Substitutions in a minibinder against an Ignavibacteria peroxiredoxin

Target, a thioredoxin-dependent peroxiredoxin: MKIGTHVENFQLKDQFNNKFDLYENLDHDVLLVFYPKDNSPVCTKQLVDYSLNQKELGKFGIRIVGVNIEPVDSHSSFCENNKIDFPVLSDPEKNVSKYFEAINLLGNNKRKLVLVGKDKTIKFERLTLPMFFVDTRQLLDDLRKTQLI

Starting binder, 67 residues: GFENLDFNLTDEETEELYEEYEEEIEEFERYLFSEDYGITEEEYELMKENPGYYFRLFYEWLKRRRQ

Structure prediction before any mutation:
């Protein structure tokens, strides 16, 4: 999606089966972290890294939210076992993932970062192949280079 | 071709690879984690730090697959 595009609202369930409403959470910028699969080594490394560095991103007004197509029960186990403490959203109908262009031809999530600003626009996007993720240090560098922080 | 790619891909270059090779990339990555290849933790870390190594393996796998 193009930078500056208006983002429509969505509602999904988090790992505790509670409703997450995007617009209600845009009192901060929201980093949507689309990832392929719970419990894969790469996804585990990525989400654990973000969880450990969450306070650093918070200093810049950024909240982390994970998204993939797996059910709430999978996310519940994944987050509990790995101490992932930001919301991880279940998108089993793939509507949100398709909207953000984070679904592949085979119907699985791409590894994609989308920063949605408080003004409901796309501020930043980063796509990687499934085996590669941007860790928090590289993410902060990217955000600084684009003057978003 | 792949042999001329900058190993530090931009988002645009990544999107172009997804558009052209989406099915092959998913198939290749399934293959790497399968028993037929059995990627090691050491090799995974090498690929993470050196994307060029990943693309060389993908390119060679792609060439063989077309046979």
């Amino acid at each position: 999606m193009k930078i500056g595009t208006h983002v429509e609202n969505f509602q999904l369930k988090d790992q505790f089966n509670n409703k997450f409403d995007l617009y209600e959470n845009l009192d901060h910028d929201v980093l949507l972290v689309f990832y392929p699969k719970d419990n894969s080594p790469v996804c585990t490394k990525q989400l654990v890294d973000y969880s450990l560095n969450q306070k650093e991103l918070g200093k810049f007004g950024i909240r982390i939210v994970g998204v993939n197509i797996e059910p709430v029960d999978s996310h519940s186990s994944f987050c509990e076992n790995n101490k992932i403490d930001f919301p991880v959203l279940s998108d089993p109908e793939k509507n949100v993932s398709k909207y953000f262009e984070a679904i592949n031809l085979l119907g699985n999530n791409k590894r994609k970062l989308v920063l949605v600003g408080k003004d409901k626009t796309i501020k930043f996007e980063r796509l990687t192949l499934p085996m590669f993720f941007v860790d928090t240090r590289q993410l902060l560098d990217d955000l600084r280079k684009t003057q978003l922080i | 071709g792949f042999e001329n790619l900058d190993f530090n891909l931009t988002d645009e270059e990544t999107e172009e690879l997804y558009e052209e090779y989406e099915e092959e990339i998913e198939e290749f990555e399934r293959y790497l984690f399968s028993e037929d290849y059995g990627i090691t933790e050491e090799e995974y870390e090498l690929m993470k730090e050196n994307p060029g190594y990943y693309f060389r393996l993908f390119y060679e796998w792609l060439k063989r697959r077309r046979q």

The target site comprises the strand E125–L127, the largely hydrophobic loop T128–D135, a loop spanning N104–K110, and the helical residues V42, K45, R137 and Q138. All structures and binding effects here are computed, and none is measured. The starting binder, which has no reliable pose on the target, is the first working design.

Step 1. M47R changes a binder methionine in helix 3, as yet without assignable contacts. The variant ranks lower. Its placement is still uncertain, so contacts offer no explanation.

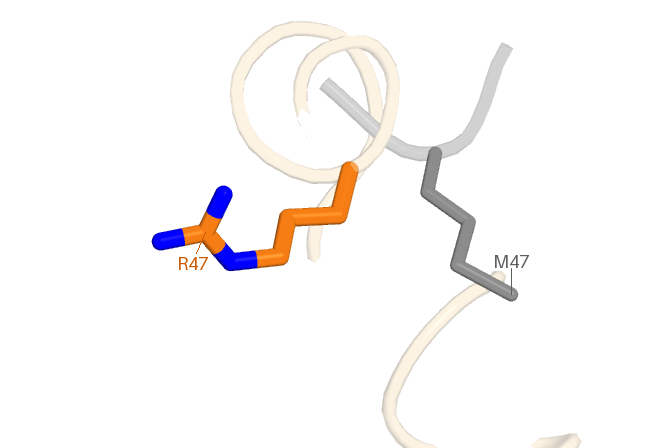
M47R, with the old binder overlaid on the new pose and no target residue in range; close-ups show old side chains gray, new ones orange and target residues blue. Each close-up shows one of several predicted models, with close polar atoms joined by dashes; the text counts only contacts that most of the models share.

Step 2. E15K/E22K reverses charges in binder helices 1 and 2, where neither glutamate has a known partner. The pair is predicted to impair binding. No dependable pose emerges, and the two effects cannot yet be separated.

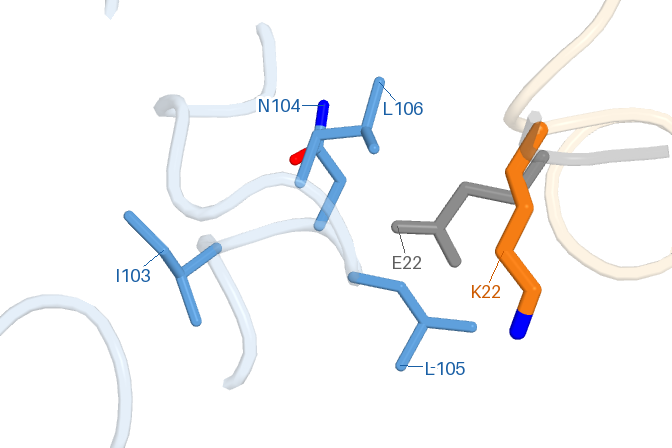
E22K with target I103, N104, L105 and L106.

Step 3. M47F puts an aromatic ring in place of the still unplaced methionine. The ranking is essentially unchanged. The pose remains unresolved, and M47 stays.

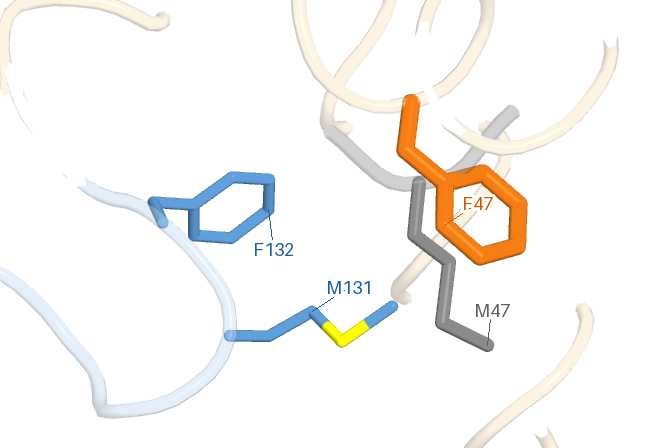
M47F with target M131 and F132.

Step 4. E15K now comes alone, again replacing a glutamate with no defined contacts. It is expected to enhance affinity and enters the working design. The binder settles into a pose, with K15 forming a salt bridge to target E125, which a glutamate would probably repel. By comparison, E22K looks like the liability in step 2.

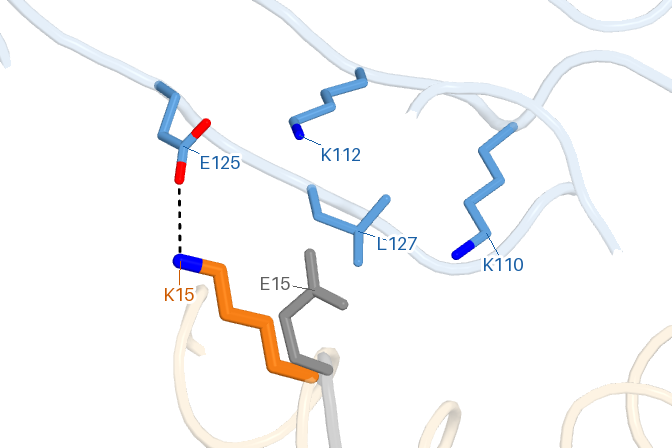
E15K with target K110, K112, E125 and L127.

Step 5. M47F/Y54L alters M47, which now rests on target F132, and Y54 in helix 4, which lies against target L129, M131 and F132. This variant underperforms in silico. The pose becomes unreliable. Losing the tyrosine is a plausible cause, but M47F was neutral only in a binder without a settled pose.

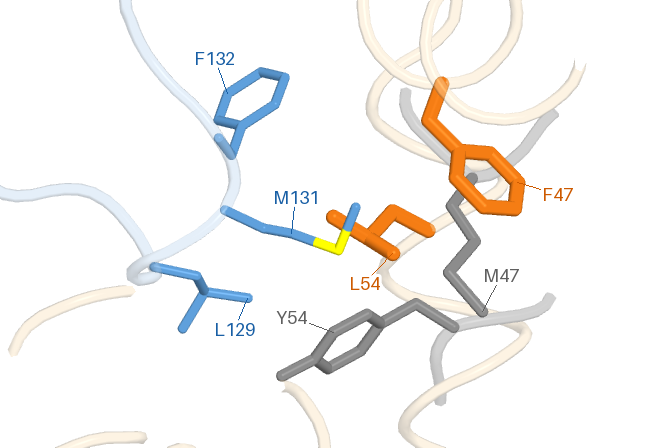
Y54L/M47F with target L129, M131 and F132.

Step 6. Y54M changes only the tyrosine covering target L129, M131 and F132. The result is a poorer predicted binder. Again the pose dissolves, suggesting that a flexible hydrophobic chain cannot replace the broad phenolic ring.

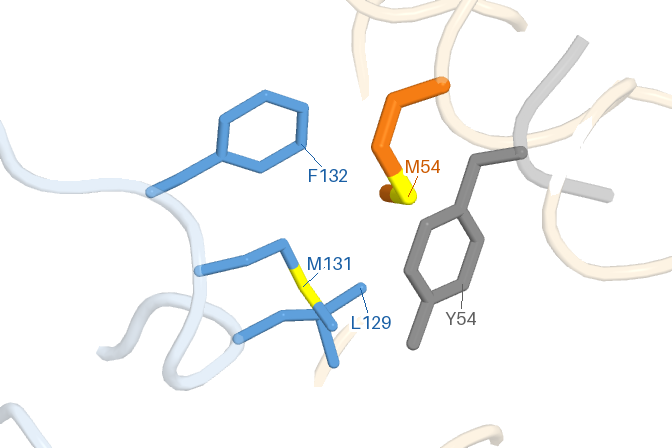
Y54M with target L129, M131 and F132.

Step 7. E22D shortens a helix 2 residue that packs against target N104 and L105 and hydrogen-bonds to the L105 backbone. It ranks far higher and becomes the working design. D22 keeps these contacts, and binder E23 now reaches L105. The shorter acid may hold the same bond with less flexibility and seat the helix closer, though the contacts hardly explain so large a gain.

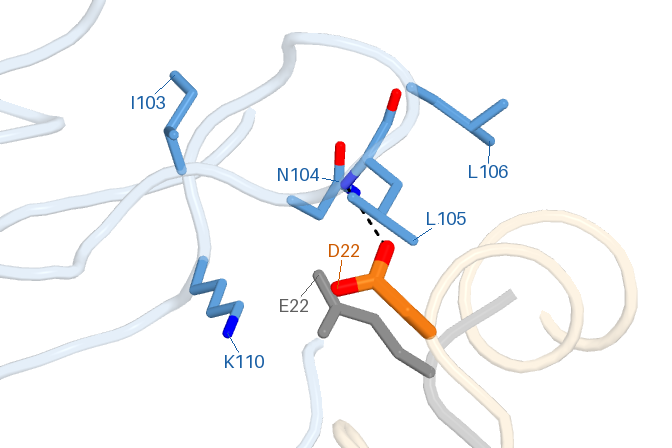
E22D with target I103, N104, L105, L106 and K110.

Step 8. E26D/L32F changes two helix 2 residues: E26 hydrogen-bonds to target N104 and N108 and packs against L106 and N108, while L32 touches M131. Together they are expected to reduce affinity. D26 keeps the hydrogen bonds but stops packing on N108, and F32 stays on M131. Binder T14 and F33 gain contacts, but M47 and K48 leave target F132, and E29 loses its bond to the M131 backbone. The binder seems to shift, and either substitution could be responsible.

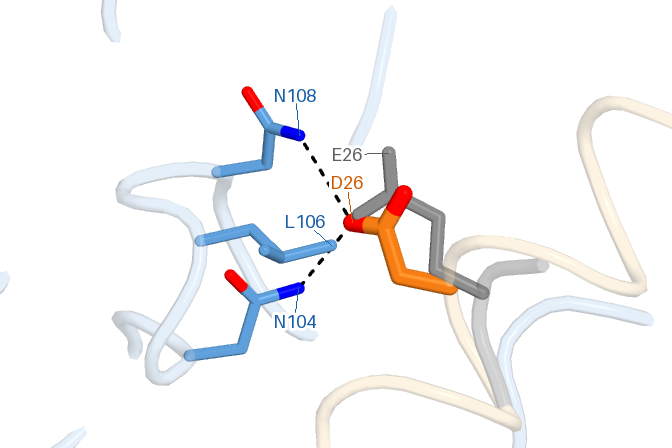
E26D with target N104, L106 and N108.

Step 9. F7L replaces a binder loop residue with no consistent target contact. Predicted binding holds level. L7 reaches target F132, apparently to little advantage, and F7 is retained.

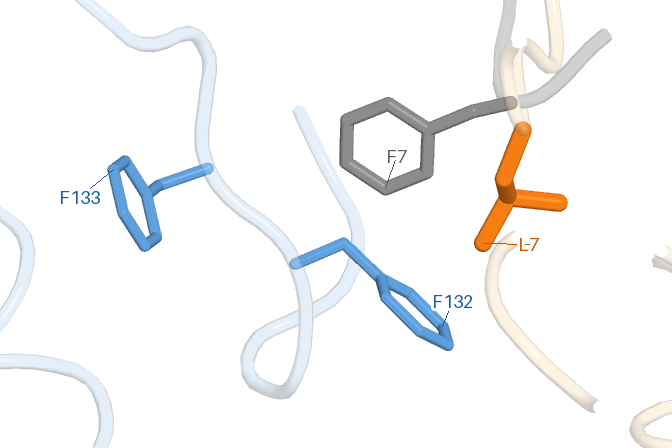
F7L with target F132 and F133.

Step 10. D11R/M47S changes D11 in helix 1, which packs against target R126, bonds to the L127 backbone and sits near the like-charged E125, along with M47 on F132. The variant ranks far lower. No trustworthy pose survives. Arginine might lose the backbone bond or repel R126, and serine offers F132 little surface, but neither effect is isolated.

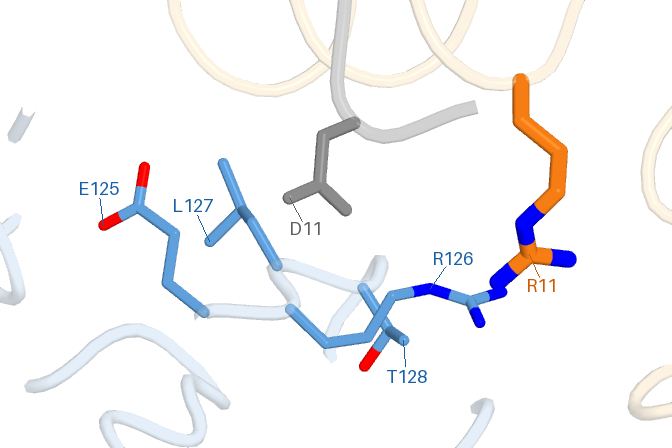
D11R, overlaid on the earlier pose, with target E125, R126, L127 and T128.

Step 11. D22G/Y54F removes the side chain bonded to the target L105 backbone and the hydroxyl of the ring on L129, M131 and F132. Binding is predicted to be severely impaired. The binder can no longer be placed reliably. Glycine forfeits the carboxylate and may loosen helix 2, although the missing hydroxyl could also matter.

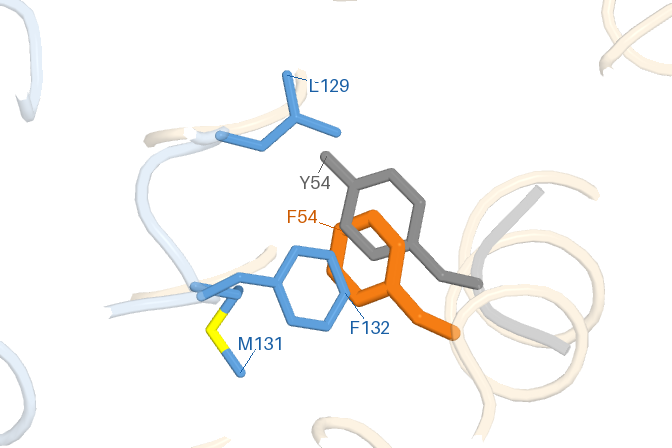
Y54F with target L129, M131 and F132.

Step 12. E45D shortens a helix 3 glutamate that only grazes target K45. The variant performs about the same in silico and is not kept. D45 has no lasting contact, as suits a peripheral position. Binder E29 loses its M131 bond, while T14 and F33 gain packing.

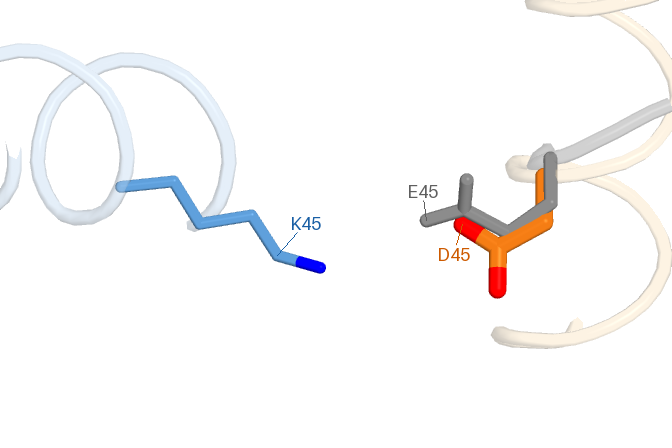
Binder E45D with target K45.

Step 13. L9E puts a charge in the binder loop where leucine touches target L129. The ranking barely moves, so L9 stays. E9 only brushes target R126, and binder F55 leaves L129. New packing of binder T14 on L129 and Y44 on F132 may compensate.

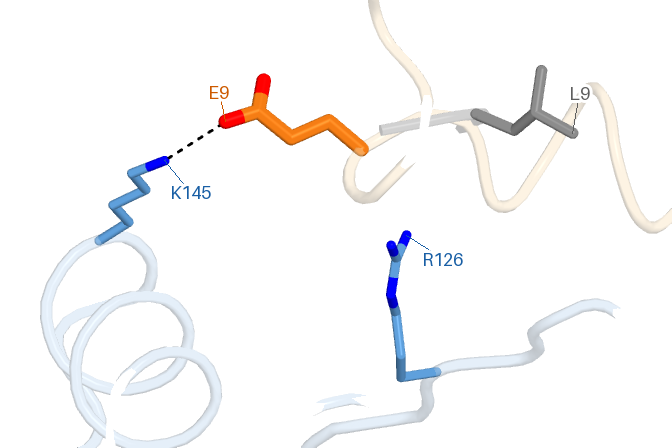
L9E, with the old binder overlaid on the new pose, beside target R126 and K145.

Step 14. Y18I replaces a helix 1 tyrosine lying against target K110 and L127. It is predicted to impair binding. I18 touches L127, T128 and L129 but not K110, while binder L9 leaves L129 and D11 loses its L127 backbone bond. The longer ring probably helps align the helix by spanning the target's loop and strand.

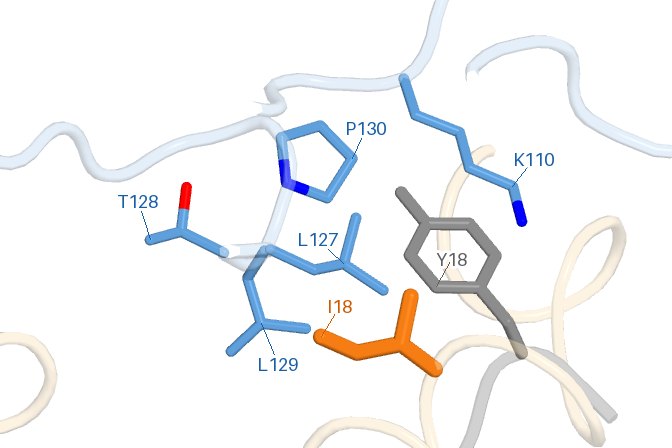
Y18I with target K110, L127, T128, L129 and P130.

Step 15. E27A/M47K changes E27 in helix 2, in marginal contact with target L106, and M47 on F132. This is a much poorer predicted binder. Neither new residue holds a target contact, and binder E29 loses its M131 bond. A charge replacing hydrophobic packing is the likelier cause, consistent with step 1, but E27A is never tested alone.

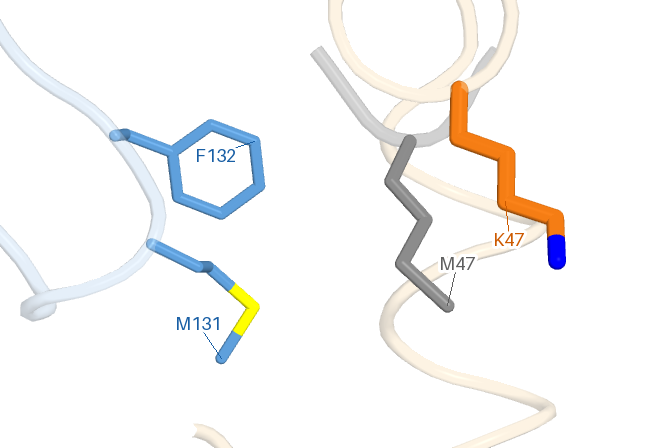
M47K with target M131 and F132.

Step 16. K48R exchanges a helix 3 lysine resting on target F132. Expected affinity is about the same, and K48 remains. R48 packs against F133 and bonds to its backbone, while binder M47 leaves F132 and E29 loses its M131 bond. Gains and losses seem to cancel.

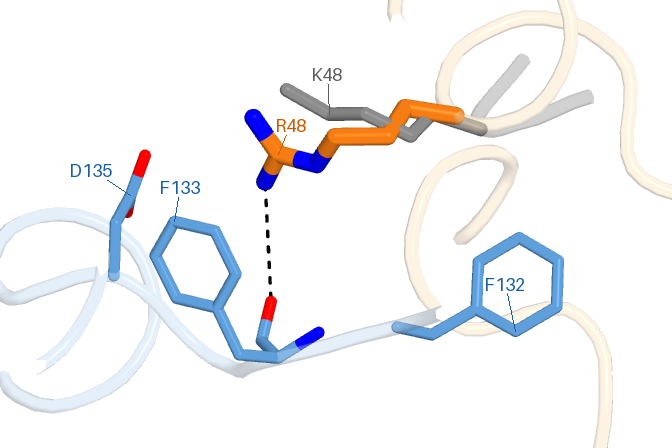
K48R with target F132, F133 and D135.

Step 17. L9F/T14V changes L9, on target L129, and T14 in helix 1, on L127 and T128. The pair outperforms the working design in silico and is carried forward. F9 spans L129 and F132, and V14 adds L129 to its partners. Binder Y44 gains F132 and D11 no longer sits near E125, though F55 leaves L129. Fuller hydrophobic coverage of the target loop is a likely reason, but neither substitution can be credited alone.

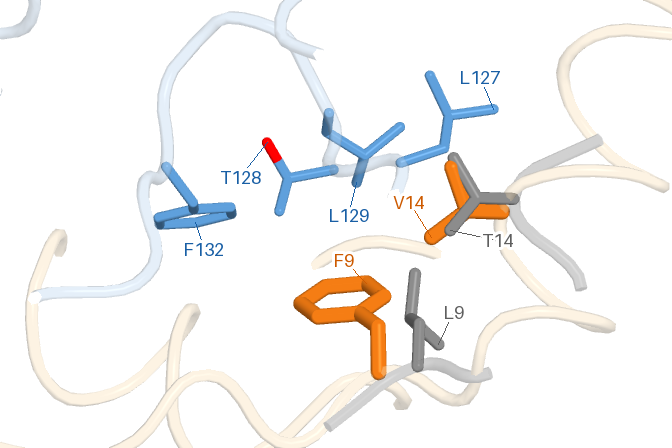
L9F/T14V with target L127, T128, L129 and F132.

Step 18. F7W/E45A changes F7, which now packs against target T128, F132 and V134 and bonds through its backbone to Q138, along with E45, which has no stable contact. The variant ranks lower. Neither W7 nor A45 engages the target consistently. Tryptophan may be too bulky for this spot, although E45A could contribute.

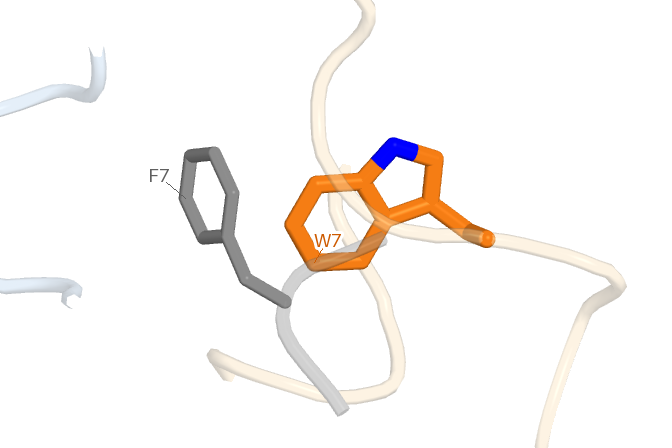
F7W, with the old binder overlaid on the new pose and no target residue in range.

The best design comes from step 17. It carries L9F/T14V/E15K/E22D, ranks far higher than the start and has a confidently predicted interface.

Final binder: GFENLDFNFTDEEVKELYEEYDEEIEEFERYLFSEDYGITEEEYELMKENPGYYFRLFYEWLKRRRQ

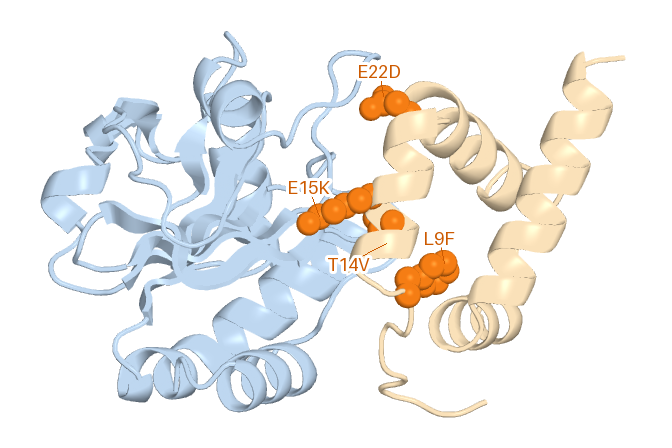
The final complex, with the target pale blue, the binder pale orange and the changed side chains as orange spheres.

The predictions favor hydrophobic and aromatic cover over target L127–F132, supplied by binder F7, F9, V14, L17, Y18, I25, L32, F33, Y44, M47 and Y54. Tyrosine is preferred over the alternatives tried at 18 and 54. At the target's N104–N108 loop, they favor a short acid at binder position 22, bonded to the L105 backbone, with E26 reaching N104 and N108.

Complementary charges line the edge: binder D6 pairs with target R137, D11 with R126 and E41 with K45. Lysine is favored over glutamate at binder position 15, although its bridge to E125 is not among the final contacts.

The predictions argue against aliphatic replacements for Y18 or Y54 and, less firmly, against lysine or glycine at 22, arginine at 11, tryptophan at 7, and charged or small polar residues at 47. Conservative changes at binder positions 45 and 48 make little computed difference.